Designing a nanobody against a DUF4783 domain protein

The target is a DUF4783 domain-containing protein from Bacteroidota.

Target sequence: MDFMKHWILSICFIIAGFANANAQTETDMVVRALKTANPDLITTYLDDYVDMKLLDKDEVKNMSKNQAAMALKLFYSDNNIKGFEKVSDGGKGNLVYILGKLTTSGKSYSITVQLKQKNGTLYIITMRIS

Starting nanobody, numbered sequentially along the chain: QVQLQESGGGLVQAGGSLRLSCAASGSISSDYIMTWYRQAPGKQREWVATMLPDGTLFYASSVEGRFTLSRDNAKNTVYLQMNSLKPEDTAVYYCNLFQDVDSYWGQGTQVTVSS

Structure prediction before any mutation:
Amino acid sequence: MDFMKHWILSICFIIAGFANANAQTETDMVVRALKTANPDLITTYLDDYVDMKLLDKDEVKNMSKNQAAMALKLFYSDNNIKGFEKVSDGGKGNLVYILGKLTTSGKSYSITVQLKQKNGTLYIITMRIS
Amino acid sequence: QVQLQESGGGLVQAGGSLRLSCAASGSISSDYIMTWYRQAPGKQREWVATMLPDGTLFYASSVEGRFTLSRDNAKNTVYLQMNSLKPEDTAVYYCNLFQDVDSYWGQGTQVTVSS
Repeated sequence: MDFMKHWILSICFIIAGFANANAQTETDMVVRALKTANPDLITTYLDDYVDMKLLDKDEVKNMSKNQAAMALKLFYSDNNIKGFEKVSDGGKGNLVYILGKLTTSGKSYSITVQLKQKNGTLYIITMRIS
Repeated sequence: QVQLQESGGGLVQAGGSLRLSCAASGSISSDYIMTWYRQAPGKQREWVATMLPDGTLFYASSVEGRFTLSRDNAKNTVYLQMNSLKPEDTAVYYCNLFQDVDSYWGQGTQVTVSS
């Protein structure tokens, strides 16, 4: 793939390219945070209210950031989460999803994170682990 | 195990429409994620569209407004309605089903858009 073509295309879509590049850069930051498997870092990306579904438990809508952070920290500790591998991501407008796997010793869970961009920063609004 | 069968590809003139289907069979969970990708000759595979289990839809910017995902849960089938097709949409289209930390791929269906 021609590197010069990629640069030229980016220039031709400056406004859309900046929005797309900014959203993808923010998405990559959240992916890197997920890869740390450090819930203290990951929870800094939570929005003020989050919908959360953990395994077979009923979904809890509109959890406060503090409640969601506590639930996620307990989940990571209780399940000994060690890593994250991204499967796919995508976006439309200010909404983004990240799909991946959480790894433990010998077991994996799938995780889907939906995020909303607010003033150039992505915030987690939905988290589903199954 | 899961098997996927794409269908609905073919030759169409620019500006025309096609509807692709991805039918899933086997042990299908209620929480699967269906994604369409496409690959043109000599290019890397490109993400096209994703449907999350809650019904939330995502589209690549190159197809947004022209392509529409829908699902028939009774048939475990996802559809990609492709309108206003352009020669740039010419590719083999693949569906991917993700469930229980595993990805399953169909064999692909050819879409050719003539000018």

Nothing here is measured in a lab: every structure and every outcome is a computed prediction.

Trial 1 is T56I/S103R. The binder's Thr56, in CDR2, grazes target Leu95 and Gln114, and its Ser103, in CDR3, grazes target Val87. Swap in this pair and the predicted binding ends up far weaker. No reliable pose emerges, so neither edit can be singled out, and the starting design remains the parent.

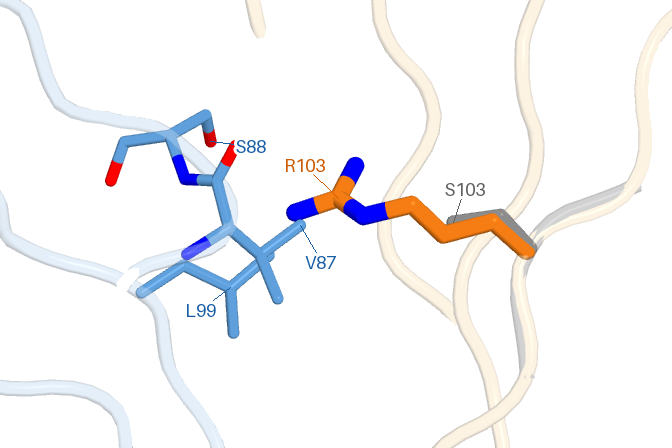
S103R laid onto the parent's pose near target Val87, Ser88 and Leu99, with the old side chain gray, the new one orange and the target blue. Dashes in these pictures mark polar contacts in a single prediction; the text goes by what most predictions agree on, which may be fewer bonds.

For trial 2, consider I33V, where the binder's Ile33 in CDR1 rests against target Leu99. Predicted affinity is raised, and this variant becomes the parent. Valine keeps the Leu99 contact with one carbon fewer. The contacts do not explain the gain, though a smaller branched side chain may fit more easily.

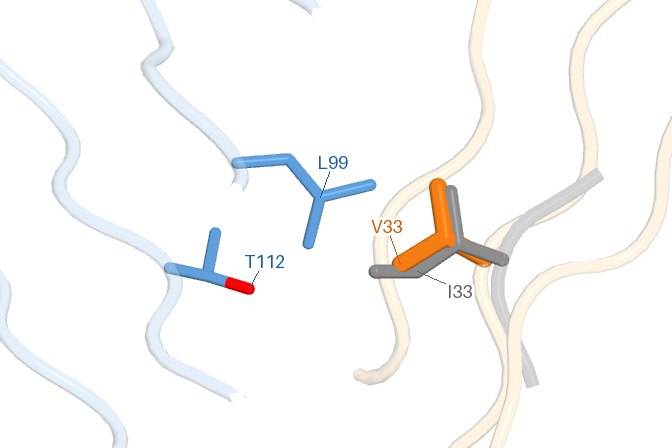
I33V with target Leu99 and Thr112.

Trial 3 is F58H/F98G/D100T. The binder's Phe58, in CDR2, lies against target Gly91, Leu95, Val96 and Tyr97. In CDR3, Phe98 meets target Val87, Leu99 and Lys101, while Asp100 brushes Ser110. This form is predicted to perform far worse than the parent and has no dependable pose. Making one phenyl ring polar and deleting the other probably removes much nonpolar packing, although the edits' separate shares are unknown.

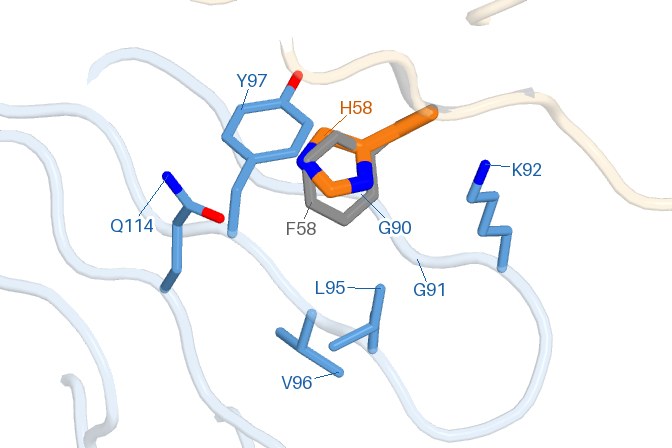
F58H laid onto the parent's pose, with target Gly91, Leu95, Val96 and Tyr97.

Trial 4 makes F58I alone, replacing the ring that covers target Gly91, Leu95, Val96 and Tyr97. The predicted verdict is a much worse binder. Isoleucine keeps the other contacts but loses Val96, and the binder's Leu52 slips off target Thr112. Hydrophobicity alone seems insufficient here: a branched side chain probably cannot cover the strand as a flat ring does.

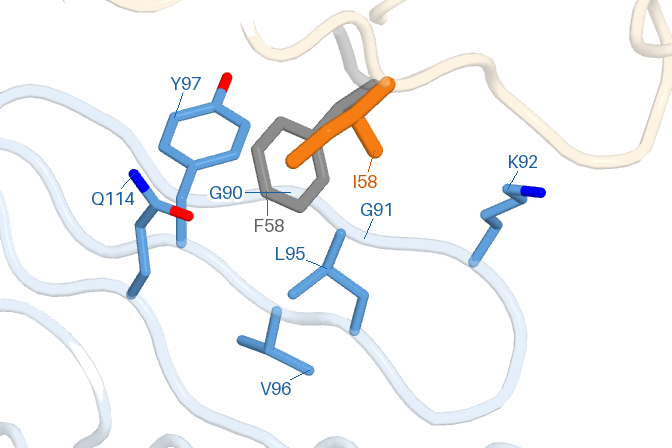
F58I with target Gly91, Leu95, Val96 and Tyr97.

Trial 5, F98Q/D100Q, changes the binder's ring against target Val87, Leu99 and Lys101, along with the aspartate just touching Ser110. When these edits enter the parent, predicted binding declines sharply, leaving no trustworthy pose. A polar amide is plausibly a poor partner for valine and leucine, but the edit at 100 may also contribute.

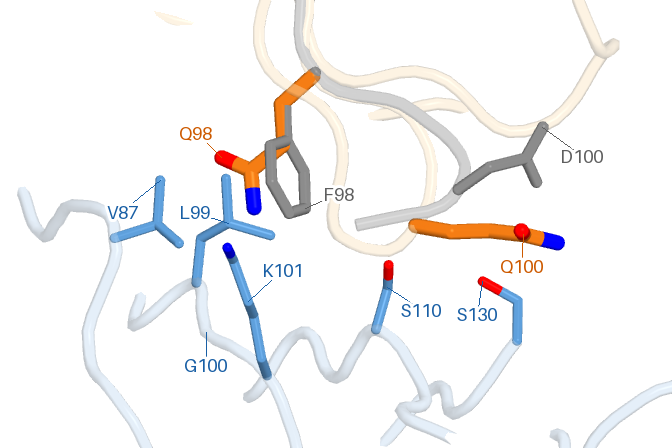
F98Q/D100Q laid onto the parent's pose, with target Val87, Leu99, Lys101 and Ser110.

Trial 6 is V33E/D54L/S103G. The binder's Val33 touches target Leu99, Asp54 in CDR2 hydrogen-bonds to target Gln114, and Ser103 skims target Val87. The thing to know about this set is that it greatly weakens the predicted interaction. Without a credible pose, we can only suspect two mismatches: a charge beside Leu99, and a leucine side chain unable to hydrogen-bond with Gln114.

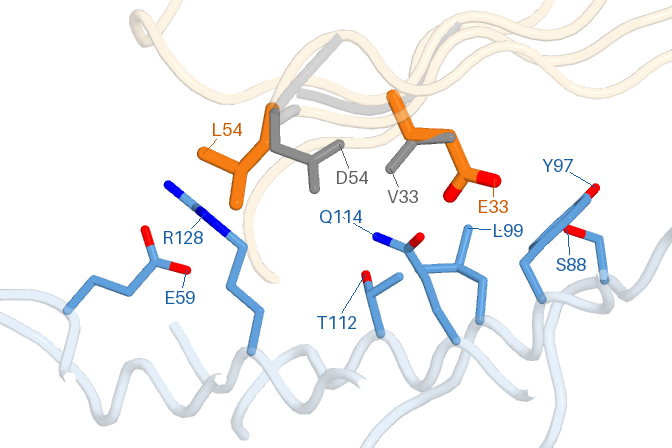
D54L and V33E laid onto the parent's pose, with target Tyr97, Leu99, Thr112 and Gln114.

Trial 7 rewrites part of CDR3 with V101G/D102E/S103E. The binder's Val101 makes backbone hydrogen bonds to target Lys101 and Ser110 and packs against both, as well as Ser108 and Tyr109. Binder Asp102 has no steady partner, and Ser103 barely reaches target Val87. Swap these in and the design ends up a stronger predicted binder, becoming the parent.

Gly101 keeps only the backbone bond to Ser110, and Glu102 still has no partner, but Glu103 now packs against Val87. The binder's Asp100 also gains a backbone bond to Ser110, Phe98 reaches target Gly100, and Phe58 reaches target Lys92. Glycine's flexibility may let the loop settle while glutamate's longer chain reaches the valine, but the credit belongs to the set.

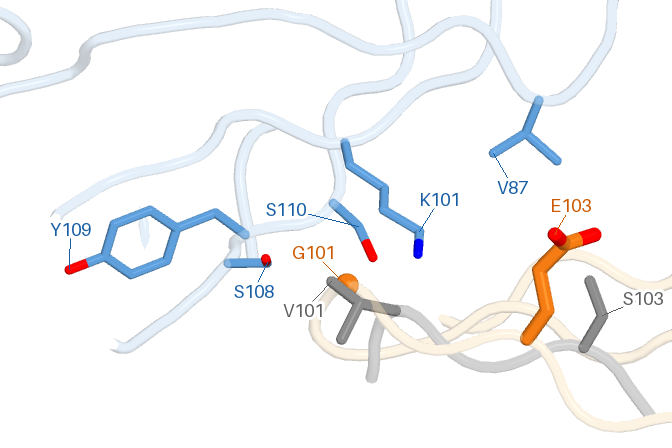
V101G and S103E with target Val87, Lys101, Ser108, Tyr109 and Ser110.

For trial 8, consider L57R/G101L/E103D. The binder's Leu57 and Gly101 make backbone hydrogen bonds to target Lys92 and Ser110 respectively, and Glu103 leans on target Val87. Relative to the parent, predicted affinity is lowered.

Arg57 loses the Lys92 bond, and the shorter Asp103 scarcely reaches Val87. Leu101 packs much as valine did, and its backbone bonds to target Lys101. Elsewhere, the binder's framework Trp47 gains target Gly91 and Tyr97, and Phe58 trades Lys92 for Gln114, but Phe98 loses Gly100 and Asp31 loses a salt bridge to target Arg128. The losses apparently outweigh the added packing.

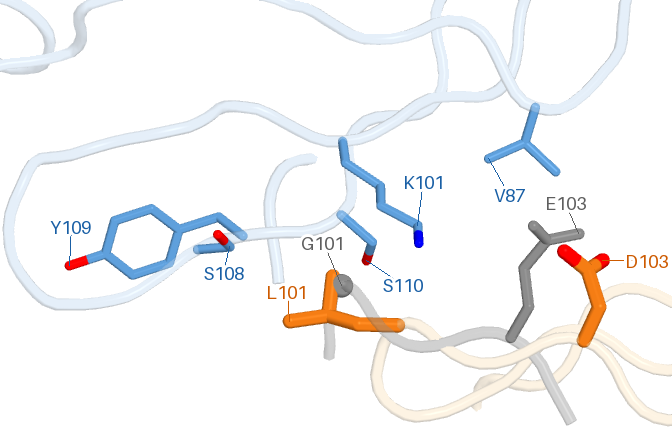
G101L and E103D with target Val87, Lys101, Ser108, Tyr109 and Ser110.

Trial 9 is L52N, at a CDR2 leucine that nestles against target Tyr97, Thr112 and Gln114. Against the target, this form is predicted to do far worse than the parent, and no convincing pose is found. Asparagine is close to leucine in size, so the likely problem is a polar group where nonpolar packing is needed.

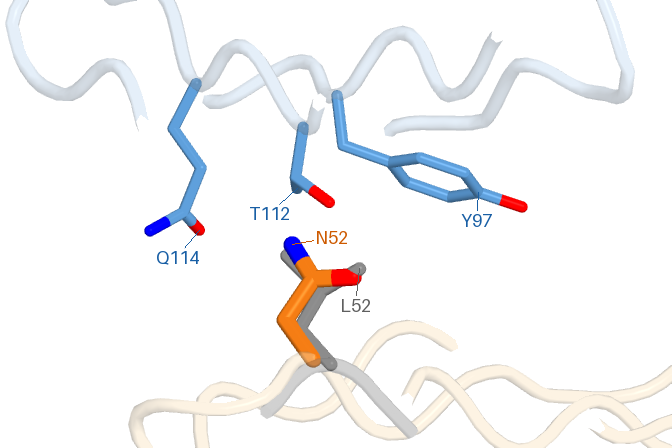
L52N with target Tyr97, Thr112 and Gln114.

Trial 10 is V33L/Y59F/G101Q. The binder's Val33 contacts target Leu99, Tyr59 in CDR2 grazes target Gly91, and the Gly101 backbone bonds to target Ser110. The prediction marks this as a much poorer binder, with an uncertain pose. Larger side chains at 33 and 101 could crowd the interface, but their effects cannot be separated from the lost hydroxyl at 59.

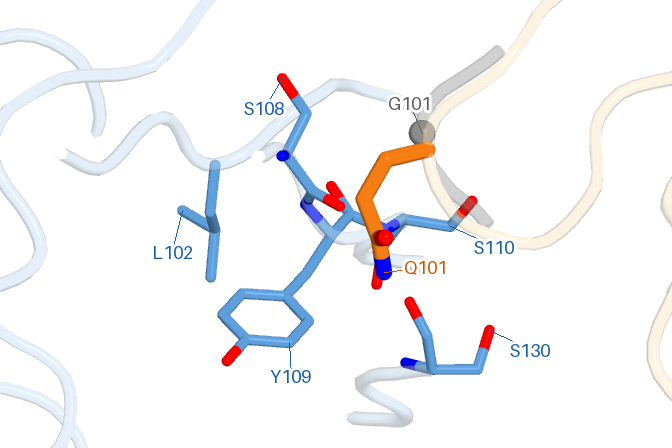
G101Q laid onto the parent's pose, with target Ser108, Tyr109 and Ser110.

Trial 11 is Y32K, at a CDR1 tyrosine with no steady target contact. When it is introduced, predicted binding improves, and the variant becomes the parent. Lys32 has no steady contact either, though the binder's Trp47 gains packing against target Tyr97. The effect is presumably indirect, perhaps through loop shape, and the contacts do not settle its cause.

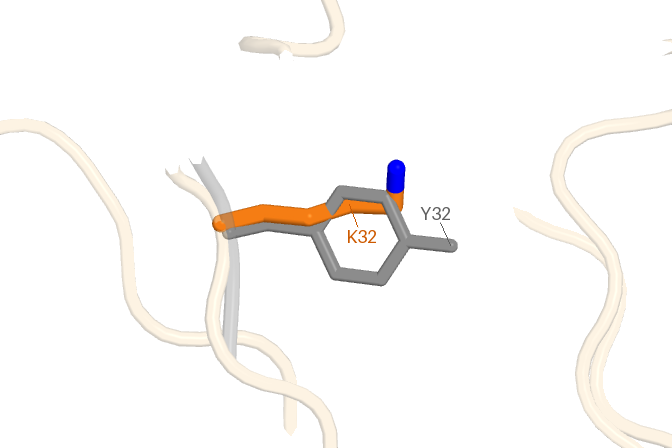
Y32K, with no target residue close enough to draw.

Trial 12, V33T, puts a hydroxyl in place of a methyl on the binder side chain facing target Leu99. This edit leaves the predicted interaction about where it was, so the parent keeps valine. Threonine still touches Leu99, although binder Asp31 loses a salt bridge to target Lys53 and binder Gly101 loses a backbone bond to target Lys101. Since valine outranks isoleucine and threonine matches valine, compact shape may matter more here than strict hydrophobicity.

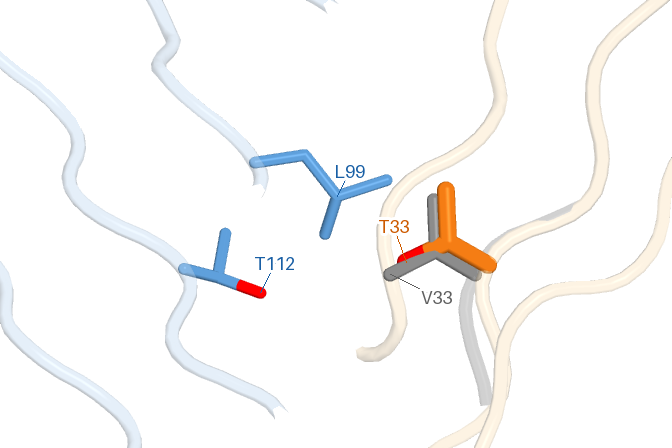
V33T with target Leu99 and Thr112.

Trial 13 is D31E/P53A. The binder's Asp31, in CDR1, forms salt bridges with target Lys53 and Arg128 and touches Ser130, while Pro53 in CDR2 brushes Arg128. Swap in the pair and the binder is predicted to be stronger, so it becomes the parent.

Glu31 keeps Arg128 and Ser130 but gives up Lys53, Ala53 still just brushes Arg128, and binder Gly101 loses its backbone bond to target Lys101. These contacts do not explain the improvement. A longer acid may meet the arginine more comfortably, or removing proline may relax CDR2.

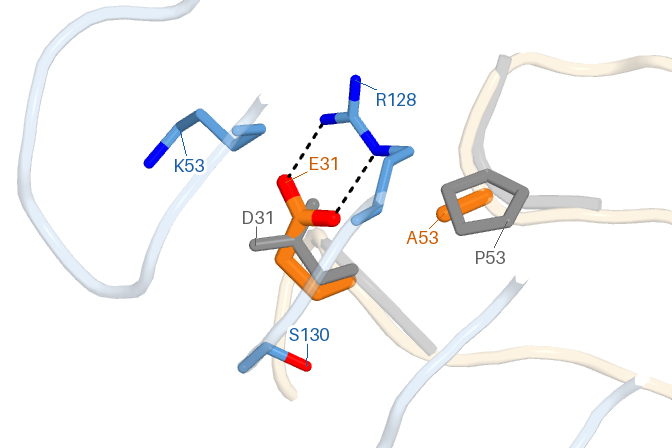
D31E/P53A with target Lys53, Arg128 and Ser130.

For trial 14, consider F58I on the updated parent, whose Phe58 still covers target Gly91, Leu95, Val96 and Tyr97. Predicted affinity is greatly lowered. Isoleucine again loses Val96. The same result in two backgrounds suggests that the preference for the ring belongs to this site.

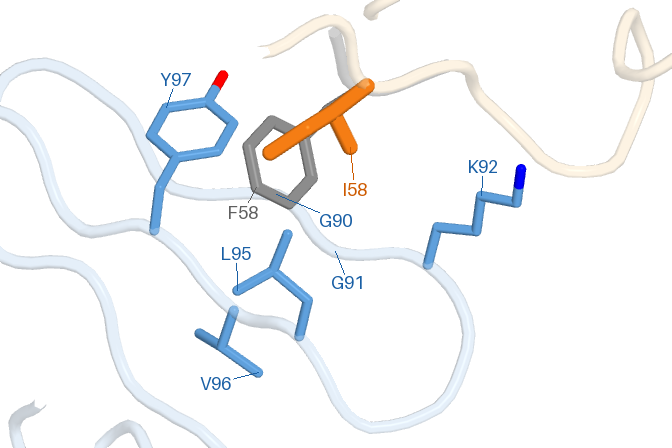
F58I in the updated parent, with target Gly91, Leu95, Val96 and Tyr97.

Trial 15 tries F58V against the same target patch of Gly91, Leu95, Val96 and Tyr97. This form is predicted to perform worse than the parent. Valine loses both Leu95 and Val96, while the binder's Asp54 picks up target Arg128. Reduced coverage probably accounts for the decline, but not for why it is milder than with isoleucine.

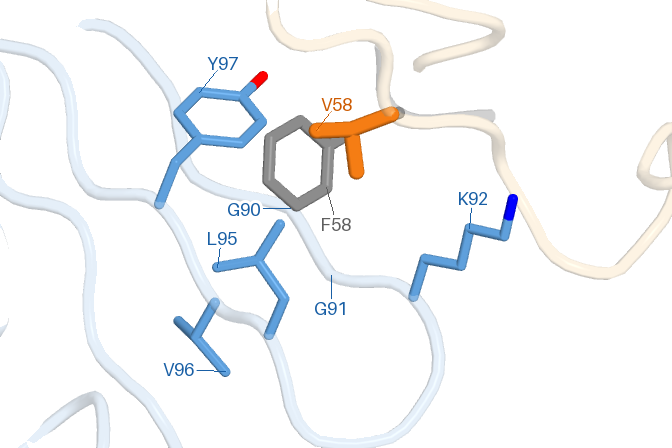
F58V with target Gly91, Leu95, Val96 and Tyr97.

Trial 16, L52A, trims the binder leucine that touches target Tyr97, Thr112 and Gln114. The computed verdict is a far worse binder. Ala52 makes no steady contact, and binder Phe58 loses target Gly91. Taken with the asparagine result, this suggests that position 52 needs both bulk and nonpolar character.

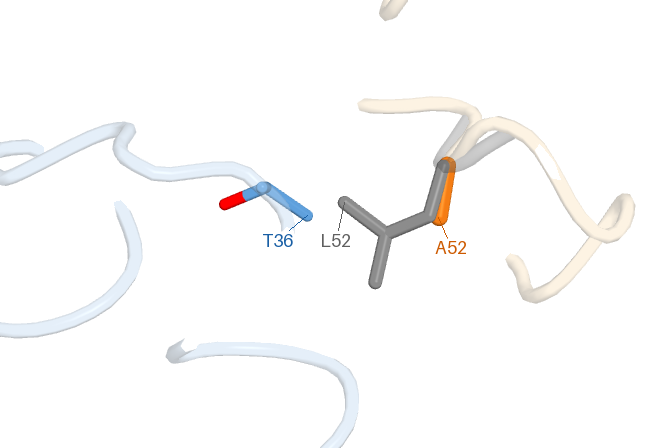
L52A with the old binder laid onto the new pose, beside target Thr36.

Trial 17 is F98W, enlarging the binder ring that lies against target Val87, Leu99, Gly100, Lys101 and Ser110. When it is introduced, predicted binding declines steeply. Tryptophan keeps most of these contacts and adds a hydrogen bond to Ser110, but it loses Gly100, and binder Glu103 comes off Val87. The larger ring probably disturbs the seating of CDR3 by more than the new bond can repay.

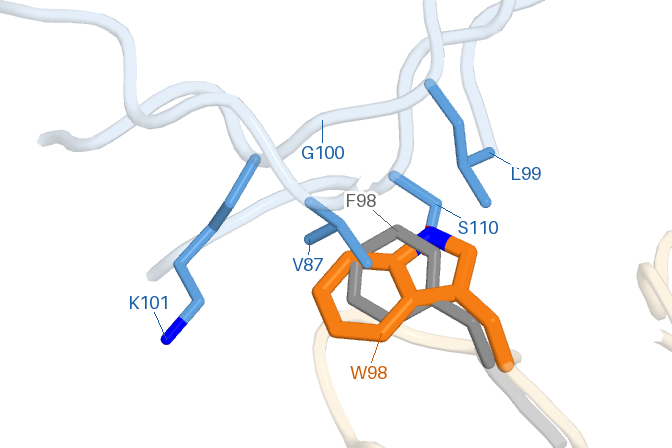
F98W with target Val87, Leu99, Gly100, Lys101 and Ser110.

Trial 18 is D54S/D100I/G101S. The binder's Asp54 hydrogen-bonds to target Gln114, and both Asp100 and Gly101 bond to target Ser110 through their backbones. Together these edits weaken the predicted interaction, and the parent stays. Both Ser110 bonds survive, and Ser101 adds a backbone bond to target Lys101 and packing against Lys101 and Ser108. Ser54, however, has no steady contact. The lost Gln114 bond is a plausible cause, though this trial does not isolate it.

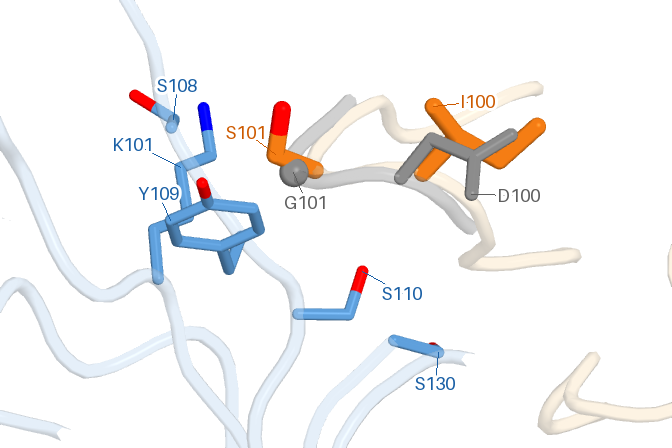
G101S and D100I with target Lys101, Ser108, Tyr109, Ser110 and Ser130.

The best design overall is the one from trial 13, carrying D31E/Y32K/I33V/P53A/V101G/D102E/S103E. It is predicted to bind far better than the starting nanobody, with a confidently modelled interface.

Final sequence: QVQLQESGGGLVQAGGSLRLSCAASGSISSEKVMTWYRQAPGKQREWVATMLADGTLFYASSVEGRFTLSRDNAKNTVYLQMNSLKPEDTAVYYCNLFQDGEEYWGQGTQVTVSS

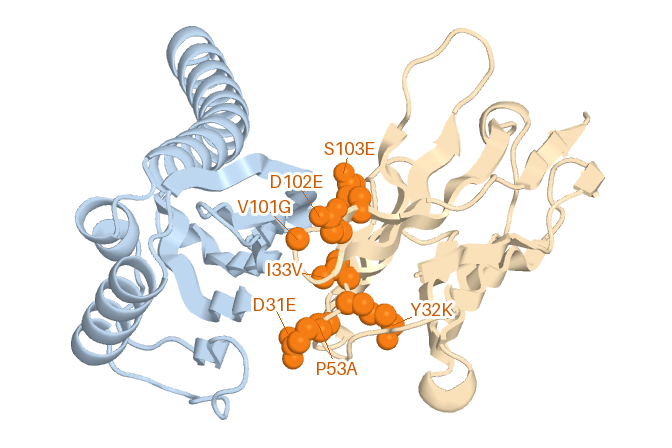
The final complex, with the target pale blue, the binder pale orange and side chains that differ from the start as orange spheres.

On this target's strands, the predictions favor three well-fitted nonpolar binder side chains: Phe58 over target Gly91, Leu95, Val96 and Tyr97; Leu52 against target Tyr97, Thr112 and Gln114; and Phe98 across target Val87 and Leu99 to Lys101. They also favor a compact branched residue, valine or threonine, at binder position 33 beside target Leu99. Binder Trp47 and Thr50 pack against and hydrogen-bond to target Tyr97, though neither is varied here.

Around that core, the favored design has an acid at binder position 31 for target Arg128, Asp54 for target Gln114, Glu103 against target Val87, and backbone bonds from Asp100 and Gly101 to target Ser110. Support for these choices comes from combined edits and is less certain, while Lys32 helps without a steady contact. The predictions argue against isoleucine or valine at 58, a small or polar residue at 52, and tryptophan at 98, as well as against assuming that an added contact means a better binder.